User: What does the starting design look like, and how does it sit on its target? The target is a cyclase from an Oscillospiraceae bacterium.

Target: MKIIDISNDLLTAEVYEGDPVPEINRIKSISEGSYYNLSTLNACLHNGTHADAPLHFIDDGNSIDECELEKFIGPCRVLSFSSGIITGQVVEDYFPRDCKKILIKSNGKAFLHETAAEVMAYLGYELVGTDGNTVEAPDSTGSAHISLLRNNIAVLEGLDLSEVSNGEYFLIAPPVKIAGAEASFARALLISDYIFWSKKD

Starting nanobody: EVKLVESGGGLVQPGGSLRLSCAASGSISSFKSVGWYRQTPGKQRDLVADILEDNLLNYGDSVKGRFTISRDNTKNTVYLQMNSLKPEDTAVYYCYGKSRDDTSYWGQGTQVTVSS

Modelled complex:
């Protein structure tokens, strides 16, 4: 069994243009005479490795604490693309059917079109993740996010897939529980070289 | 029905560049993928680069950053720009297309030799 950390560091990860920069403040320090170290964190919920909830783009959508955890835990496939737009036709022609969770490795250069989200919903996918800051193409106004989130497909962004090859893994990426929030941080992990405990009789 | 014809292969020194062309006898805009594979003697053909639909690109790990695939639909032509060539890139390069009914089309191949 091998554990692969696919999380970016919250404080140093690339920040999406226009979003707040994260800040940590040490308010008690052993080196300065305190009995313990204590810090506060100020960060955008979309910094680093994070999951989006429907509330991010849908006014009455579910918040992150209302999302089903099973979508963030289980078998997944890592697919590589060098750059471009993933359409519904690409999903139909090339996405594997043997799992419900897809991670896109493209170094942030491949994006989902809204038709891809529609076909993923039709085919029963539960999660899509990207190693980019966003699933959204630079000239898009959020149509891919809206399509994914309305269809209850979990969205995981800001992954570090640089050490990950294509293939099958077990994803563990539950978001931190924050009531009423439109997104939350996740420590995302892939497990390789593992044996599932089967429920077969 | 579609014929694919490669050109542009040859002998080049390490660090050099070549541009391969693949002319199609019919429209390739309807293909679900077009691209390039390469083969060294005694081995299977390996993906070099392809284009899925018109604008989703994929490259083999060993050529990423050095090779660039493109297409010109008005000329029914696919190109492979190969920069920073290495001896390991020596192979027969095949143009490849796959139609929506999963029929595969292969060119005759063009030899690329990288040697000092």
């Amino acid at each position: 069994m091998k554990i692969i950390d696919i999380s970016n560091d919250l404080l140093t990860a690339e920040v999406y243009e226009g979003d707040p920069v994260p800040e940590i403040n040490r308010i008690k320090s052993i080196s300065e005479g305190s009995y313990y170290n204590l810090s506060t964190l100020n960060a955008c919920l979309h910094n680093g490795t994070h999951a989006d909830a429907p509330l991010h783009f849908i006014d009455d959508g579910n918040s992150i604490d209302e999302c089903e955890l099973e979508k963030f835990i289980g078998p997944c496939r890592v697919l590589s693309f060098s750059s471009g737009i993933i359409t519904g036709q690409v999903v139909e022609d090339y996405f594997p059917r043997d799992c419900k969770k897809i991670l896109i490795k493209s170094n942030g250069k491949a994006f989902l079109h809204e038709t891809a989200a529609e076909v993923m919903a039709y085919l029963g996918y539960e999660l899509v993740g990207t190693d980019g800051n966003t699933v959204e193409a630079p000239d898009s106004t959020g149509s891919a996010h809206i399509s994914l989130l309305r269809n209850n497909i979990a969205v995981l962004e800001g992954l570090d897939l640089s050490e990950v090859s294509n293939g099958e893994y077990f994803l563990i990426a539950p978001p931190v529980k924050i009531a009423g929030a439109e997104a939350s941080f996740a420590r995302a992990l892939l497990i390789s070289d593992y044996i599932f405990w089967s429920k077969k009789d | 029905e579609v014929k694919l014809v490669e050109s542009g292969g040859g002998l080049v020194q390490p660090g050099g560049s070549l541009r391969l062309s693949c002319a199609a006898s019919g429209s390739i805009s309807s293909f679900k993928s077009v691209g390039w594979y390469r083969q060294t003697p005694g081995k299977q053909r390996d993906l070099v680069a392809d284009i899925l639909e018109d604008n989703l690109l994929n490259y083999g790990d060993s050529v990423k950053g050095r090779f660039t695939i493109s297409r010109d639909n008005t000329k029914n032509t696919v190109y492979l720009q190969m920069n920073s060539l290495k001896p390991e890139d020596t192979a027969v390069y095949y143009c490849y297309g796959k139609s929506r009914d999963d029929t595969s089309y292969w060119g005759q191949g063009t030899q690329v030799t990288v040697s000092s």

Expert: All the structures and binding calls here come from prediction, not measurement. Numbering runs sequentially along each chain, without an antibody scheme.

The nanobody covers a target strand (Ser80 to Ser83), a loop (Gly84 to Thr87) and a helix carrying Gln89, Val90, Asp93 and Tyr94. In CDR2, binder Leu57 pairs backbone to backbone with Ser82 and Ser83, and Tyr59's backbone hydrogen-bonds to Ser82. Binder Leu52 rests against Phe81 and Tyr94, and Leu56 against Phe81, Gly84, Ile86 and Val90. Binder Glu53 lies on Gln89 and Val90, near Asp93. CDR1's Lys32 touches Asp93 and makes a backbone hydrogen bond to Tyr94, while CDR3's Arg100 contacts Gln89 and forms a salt bridge with Asp93.

User: Do the binder substitutions S33Y, N55T, L57H and R100K leave binding intact?

Expert: No, they severely impair predicted binding, and no reliable pose emerges. Binder Ser33 and Asn55 only graze the target, but Leu57 and Arg100 supply the strand pairing and salt bridge. Lysine keeps the charge, though with different reach. No single cause can be isolated.

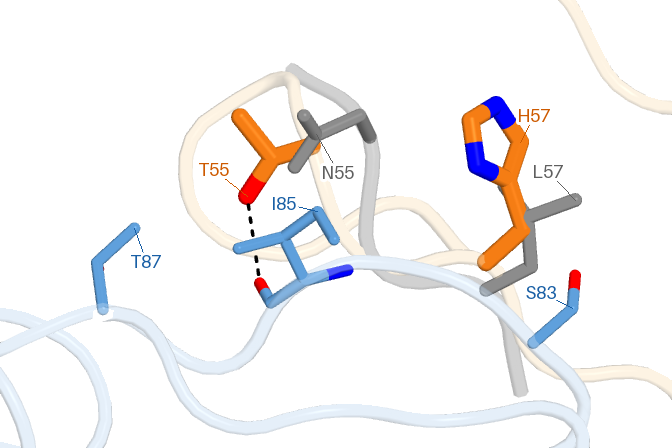
L57H and N55T near target Ser83, Ile85 and Thr87, with old side chains gray, new ones orange and target residues blue. These views use one predicted model apiece and draw its polar contacts as dashes; only those that persist from model to model count as bonds in the text.

User: Can N58Q with R100N be regarded as beneficial?

Expert: No, the pair is predicted to be highly detrimental, leaving no dependable pose. Binder Asn58 only brushes the target strand, whereas a short, neutral asparagine at 100 cannot form the salt bridge to target Asp93, a plausible contributor.

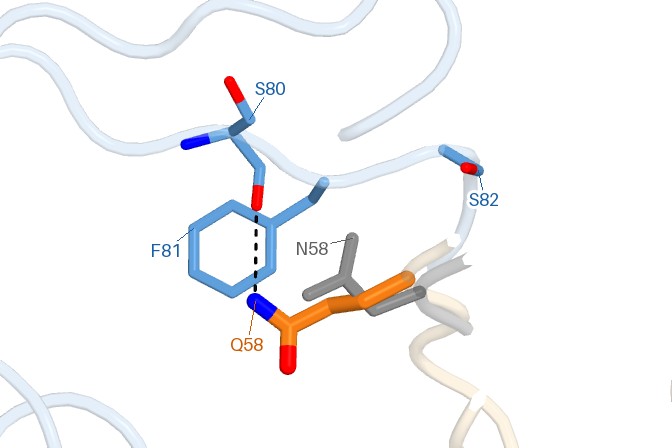
N58Q beside target Ser80, Phe81 and Ser82.

User: I'm considering ordering the variant with K32Y, S33L, E53Y and L56I. Does it bind better or worse?

Expert: Far worse in the prediction, with its placement uncertain. It removes a positive charge beside target Asp93, introduces two bulky rings and reshapes binder Leu56 in its hydrophobic patch. Any of these could matter.

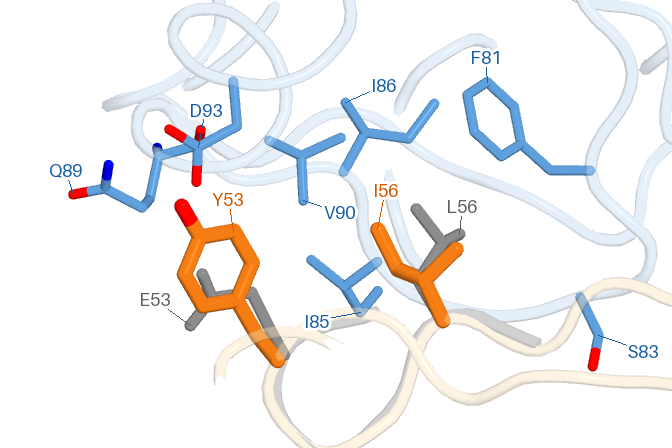
L56I and E53Y laid onto the earlier pose, near target Phe81, Ile86, Gln89, Val90 and Asp93.

User: In what direction, if any, would S33R, E53A, L57G and N58H move binding?

Expert: Sharply downward, as modelled, without a trustworthy pose. Glycine's flexibility may loosen the pairing of binder position 57 with target Ser82 and Ser83, though the other substitutions cloud that inference.

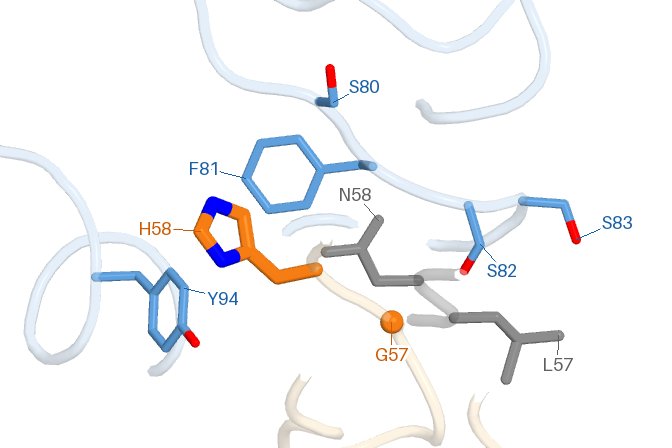
N58H and L57G beside target Ser80 to Ser83 and Tyr94.

User: Does the variant with K32H and N58Y retain less affinity than the working design?

Expert: Yes, much less is predicted, and it finds no convincing pose. Histidine largely gives up binder Lys32's charge near target Asp93, and tyrosine may crowd the strand.

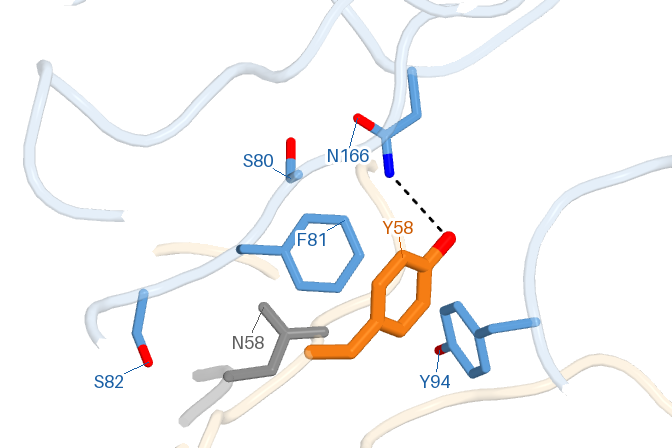
N58Y among target Ser80, Phe81, Ser82, Tyr94 and Asn166.

User: Does S33T with N58Y bind less or more avidly?

Expert: Far less avidly by prediction, again with no secure pose. Binder Lys32 is intact here, so suspicion falls on the shared Tyr58, although even a small change beside target Tyr94 could count.

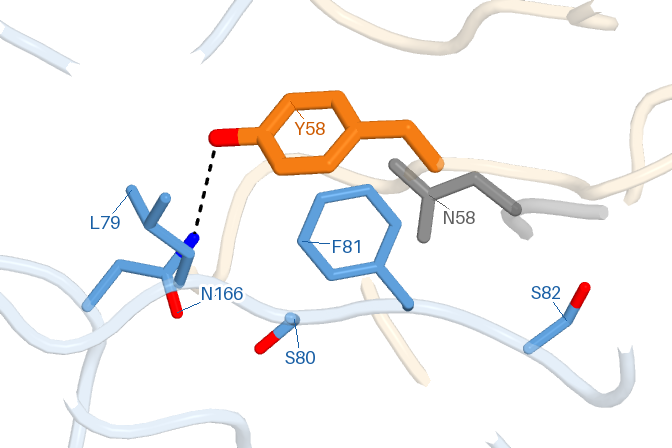
N58Y near target Leu79 to Ser82 and Asn166.

User: Do L57N, N58E, Y59W and R100A leave binding intact?

Expert: No, predicted binding is badly impaired and the pose is unresolved. Three consecutive binder residues along the target strand change, while alanine deletes the salt bridge, so both ends of the interface may suffer.

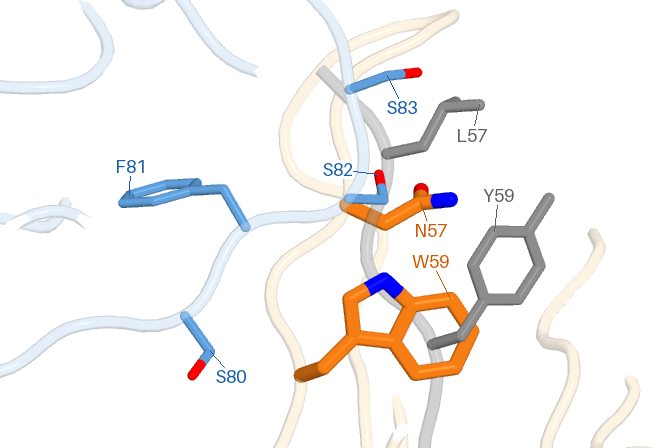
L57N and Y59W along target Ser80 to Ser83.

User: Would L52R, L57V, Y59R and R100K be beneficial together?

Expert: No, they are computed to be very detrimental, yielding no credible pose. Arginine at binder position 52 brings charge where leucine meets target Phe81 and Tyr94, probably a poor match, but the strand and salt-bridge residues change too.

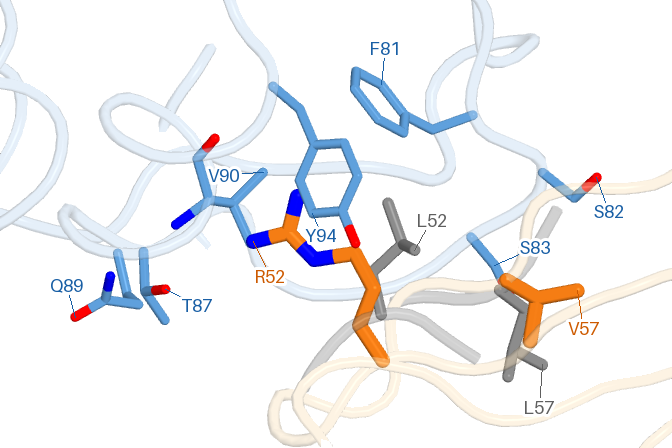
L57V and L52R laid onto the earlier pose, near target Phe81, Ser82, Ser83, Val90 and Tyr94.

User: If I order E53S with S104E, should I expect better or worse binding?

Expert: Better; predicted binding improves, and this becomes the working design. Binder Glu53 holds a negative charge near target Asp93, whereas serine is neutral and just grazes Val90. Relief of that repulsion seems the likeliest reason, since CDR3 position 104 makes no lasting contact either way, but neither substitution is tested alone.

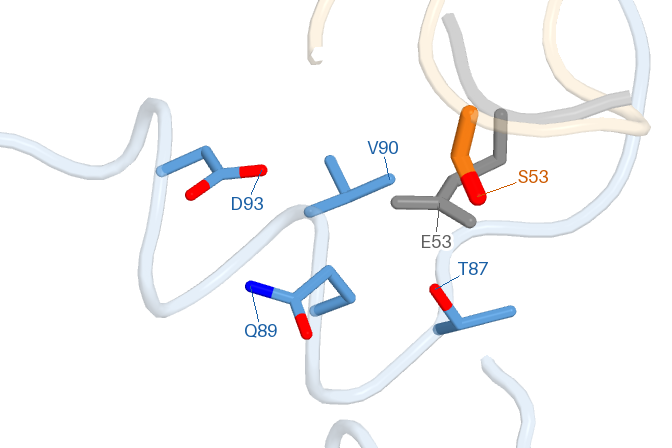
E53S near target Thr87, Gln89, Val90 and Asp93.

User: Which way would S33L and N58I move binding?

Expert: Steeply downward in the prediction. In the working design, binder Asn58 hydrogen-bonds to target Ser82's backbone; isoleucine trades that for contact with Phe81 and Tyr94. Binder Asp54 gains a hydrogen bond to Thr87, but Leu33 has no stable contact, Lys32 loses Tyr94 and Leu52 loses Phe81. Those losses may outweigh the gains.

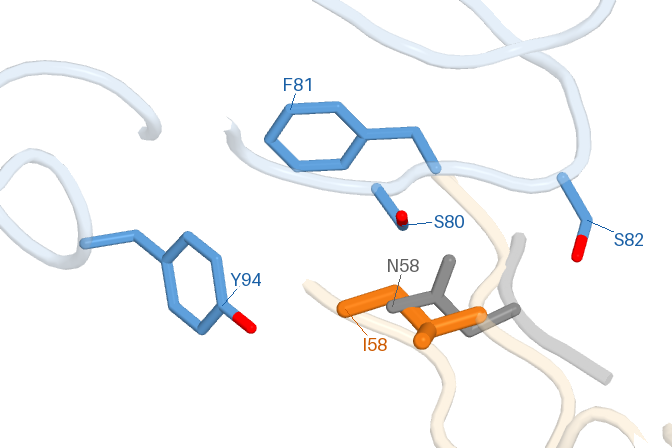
N58I beside target Ser80, Phe81, Ser82 and Tyr94.

User: Does the variant with S33P, D54G, N55D and N58I retain less affinity?

Expert: Yes, far less is expected, and its pose is unreliable. Binder Asn55 in the working design lies against target Ile85 and pairs with its backbone. A charge there could be unwelcome, or proline could distort CDR1.

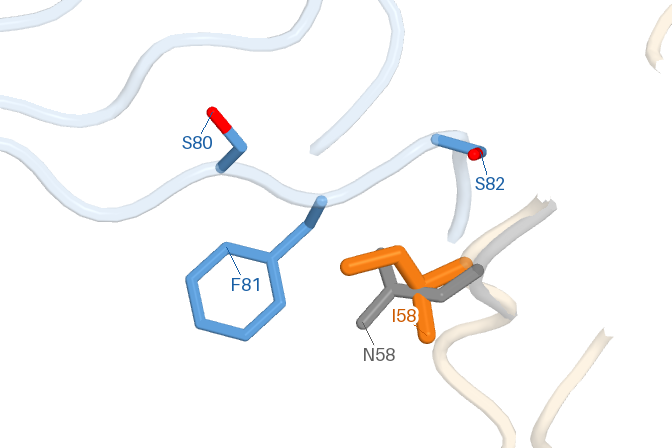
N58I laid onto the earlier pose, beside target Ser80, Phe81 and Ser82.

User: Do S33L, D54G, L56V and N58I give less or more avid binding?

Expert: More avid, as predicted, so all four carry forward. Binder Ile58 meets target Phe81 and Tyr94, and Ser53 gains Gln89. The smaller Val56 keeps Phe81, Gly84 and Ile86 but releases Ile85 and Val90. Binder Lys32 and Leu52 lose the same contacts as with S33L and N58I alone, so those losses cannot fully explain that earlier drop. The difference is D54G and L56V, which may let CDR2 settle around the isoleucine, although position 54 itself makes no sustained contact.

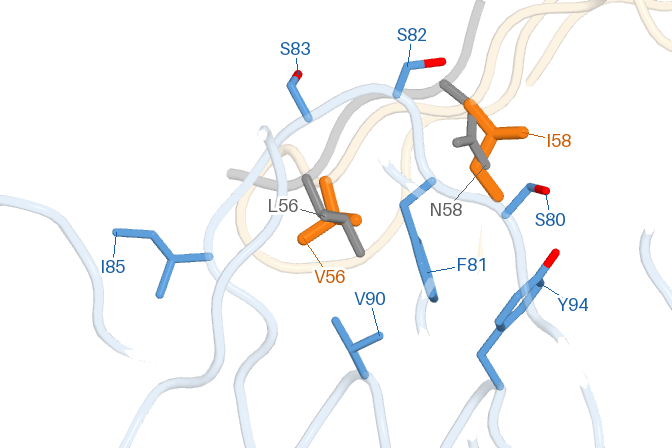
L56V and N58I near target Phe81, Ser82, Ile85, Val90 and Tyr94.

User: Do L52I and Y59L leave binding intact?

Expert: No, modelled binding falls a long way, with no clear pose. Binder Leu52 now fits against target Val90 and Tyr94, and Tyr59's backbone bonds to Ser82. Both replacements are hydrophobic, suggesting that shape matters at one or both positions.

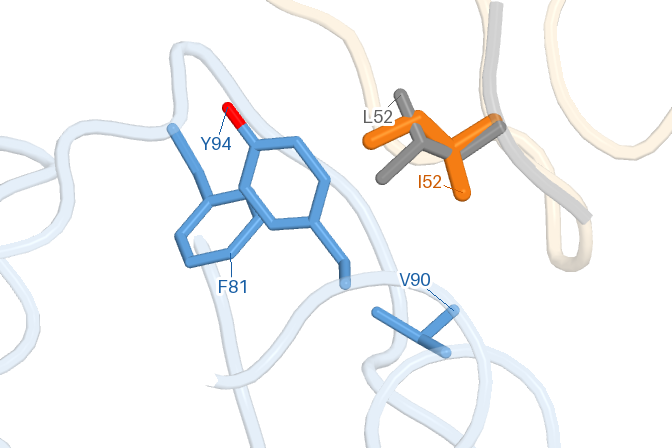
L52I near target Phe81, Val90 and Tyr94.

User: Can N55G with K98P be regarded as beneficial?

Expert: Yes, the prediction finds it beneficial, and it becomes the working design. Binder position 55 only skims target Ser83 before and after, and CDR3 position 98 has no persistent contact. Binder Arg100, however, gains packing against Asp93. Glycine may ease the CDR2 turn and proline may steady CDR3, but the contacts cannot apportion credit.

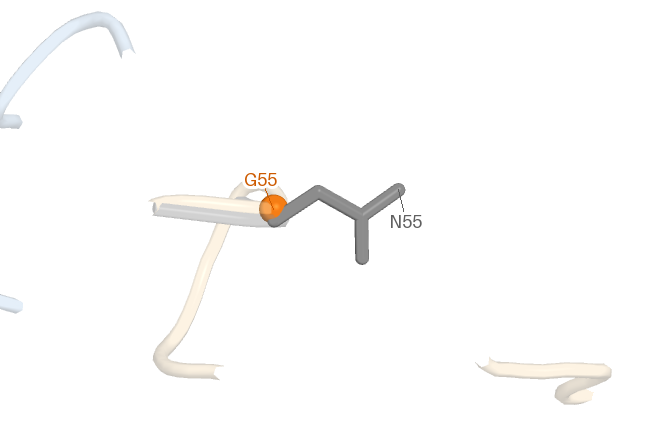
N55G, with no target residue close enough to draw.

User: Would an order for G54D with S99T get me better or worse binding?

Expert: Much worse, by prediction, with no settled pose. Neither binder Gly54 nor Ser99 touches the target consistently, so contacts offer no explanation. Restoring aspartate may undo useful loop flexibility, though threonine could also be responsible.

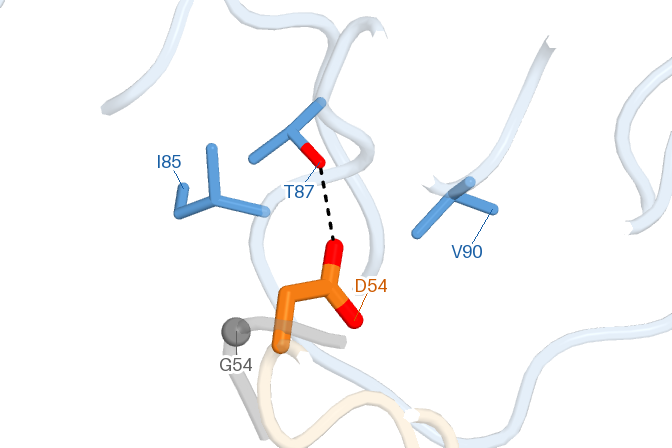
G54D near target Ile85, Thr87 and Val90.

User: In what direction would G55S and Y59H move binding?

Expert: Strongly downward, as computed, and the pose becomes doubtful. Serine restricts the backbone at binder position 55, beside target Ser83, while histidine shrinks the ring lying against Ser82. Either might unsettle the strand pairing.

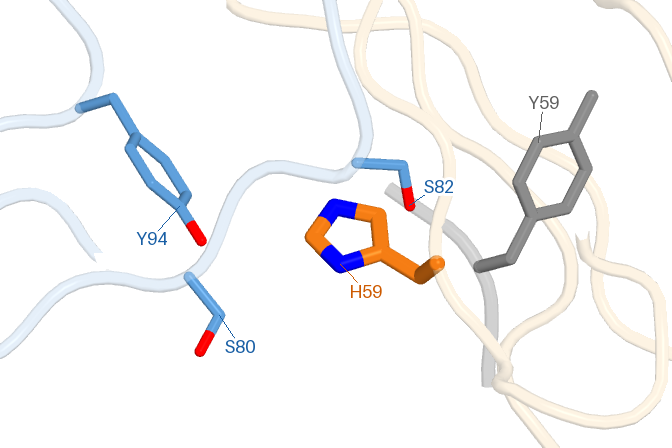
Y59H near target Ser80, Ser82 and Tyr94.

User: Does the variant with L52M, V56H, L57D and R100Y retain less affinity?

Expert: Yes, it is predicted to retain far less, and it sits differently. Binder Met52 moves to target Glu118, Val119 and Tyr122. His56 meets Gly88, Gln89, Thr115 and Val119 and hydrogen-bonds to Glu92, while Tyr100 reaches Arg150. The pairing at position 57 and the Asp93 salt bridge are gone, and the new contacts apparently do not compensate.

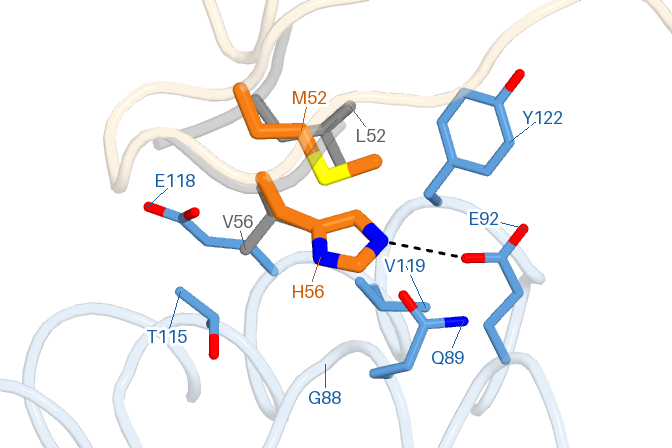
V56H and L52M, with the old binder laid onto the new pose, near target Gln89, Glu92, Thr115, Glu118, Val119 and Tyr122.

User: Which design is best overall?

Expert: The one carrying S33L, E53S, D54G, N55G, L56V, N58I, K98P and S104E. Its predicted binding is far better than the starting design's, and its interface is modelled with confidence.

Final nanobody: EVKLVESGGGLVQPGGSLRLSCAASGSISSFKLVGWYRQTPGKQRDLVADILSGGVLIYGDSVKGRFTISRDNTKNTVYLQMNSLKPEDTAVYYCYGPSRDDTEYWGQGTQVTVSS

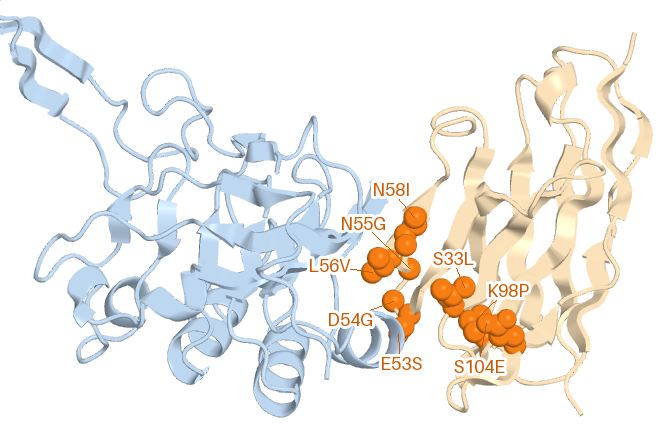
The final complex, with the target pale blue, the binder pale orange and side chains differing from the start as orange spheres.

User: So what does this target want from a binder?

Expert: The predictions favor backbone pairing with target Ser82 and Ser83, supplied by binder Leu57 and Tyr59. Beside it, they favor aliphatic side chains on the hydrophobic patch: binder Leu52 on Val90 and Tyr94, Val56 on Phe81, Gly84 and Ile86, Ile58 on Phe81 and Tyr94, and Leu33, which reaches Tyr94 in the final model. Leu33 and Ile58 are favored only in company with Gly54 and Val56.

Around target Asp93, they favor positive charge from binder Lys32 and Arg100, with a small, neutral residue at 53. Glycines at 54 and 55 and proline at 98 accompany gains, perhaps through loop shape.

They argue against an acid near Asp93, rings at 58, and replacing binder Lys32, Leu52, Leu57, Tyr59 or Arg100. Because every variant combines substitutions, these preferences are inferences about single positions.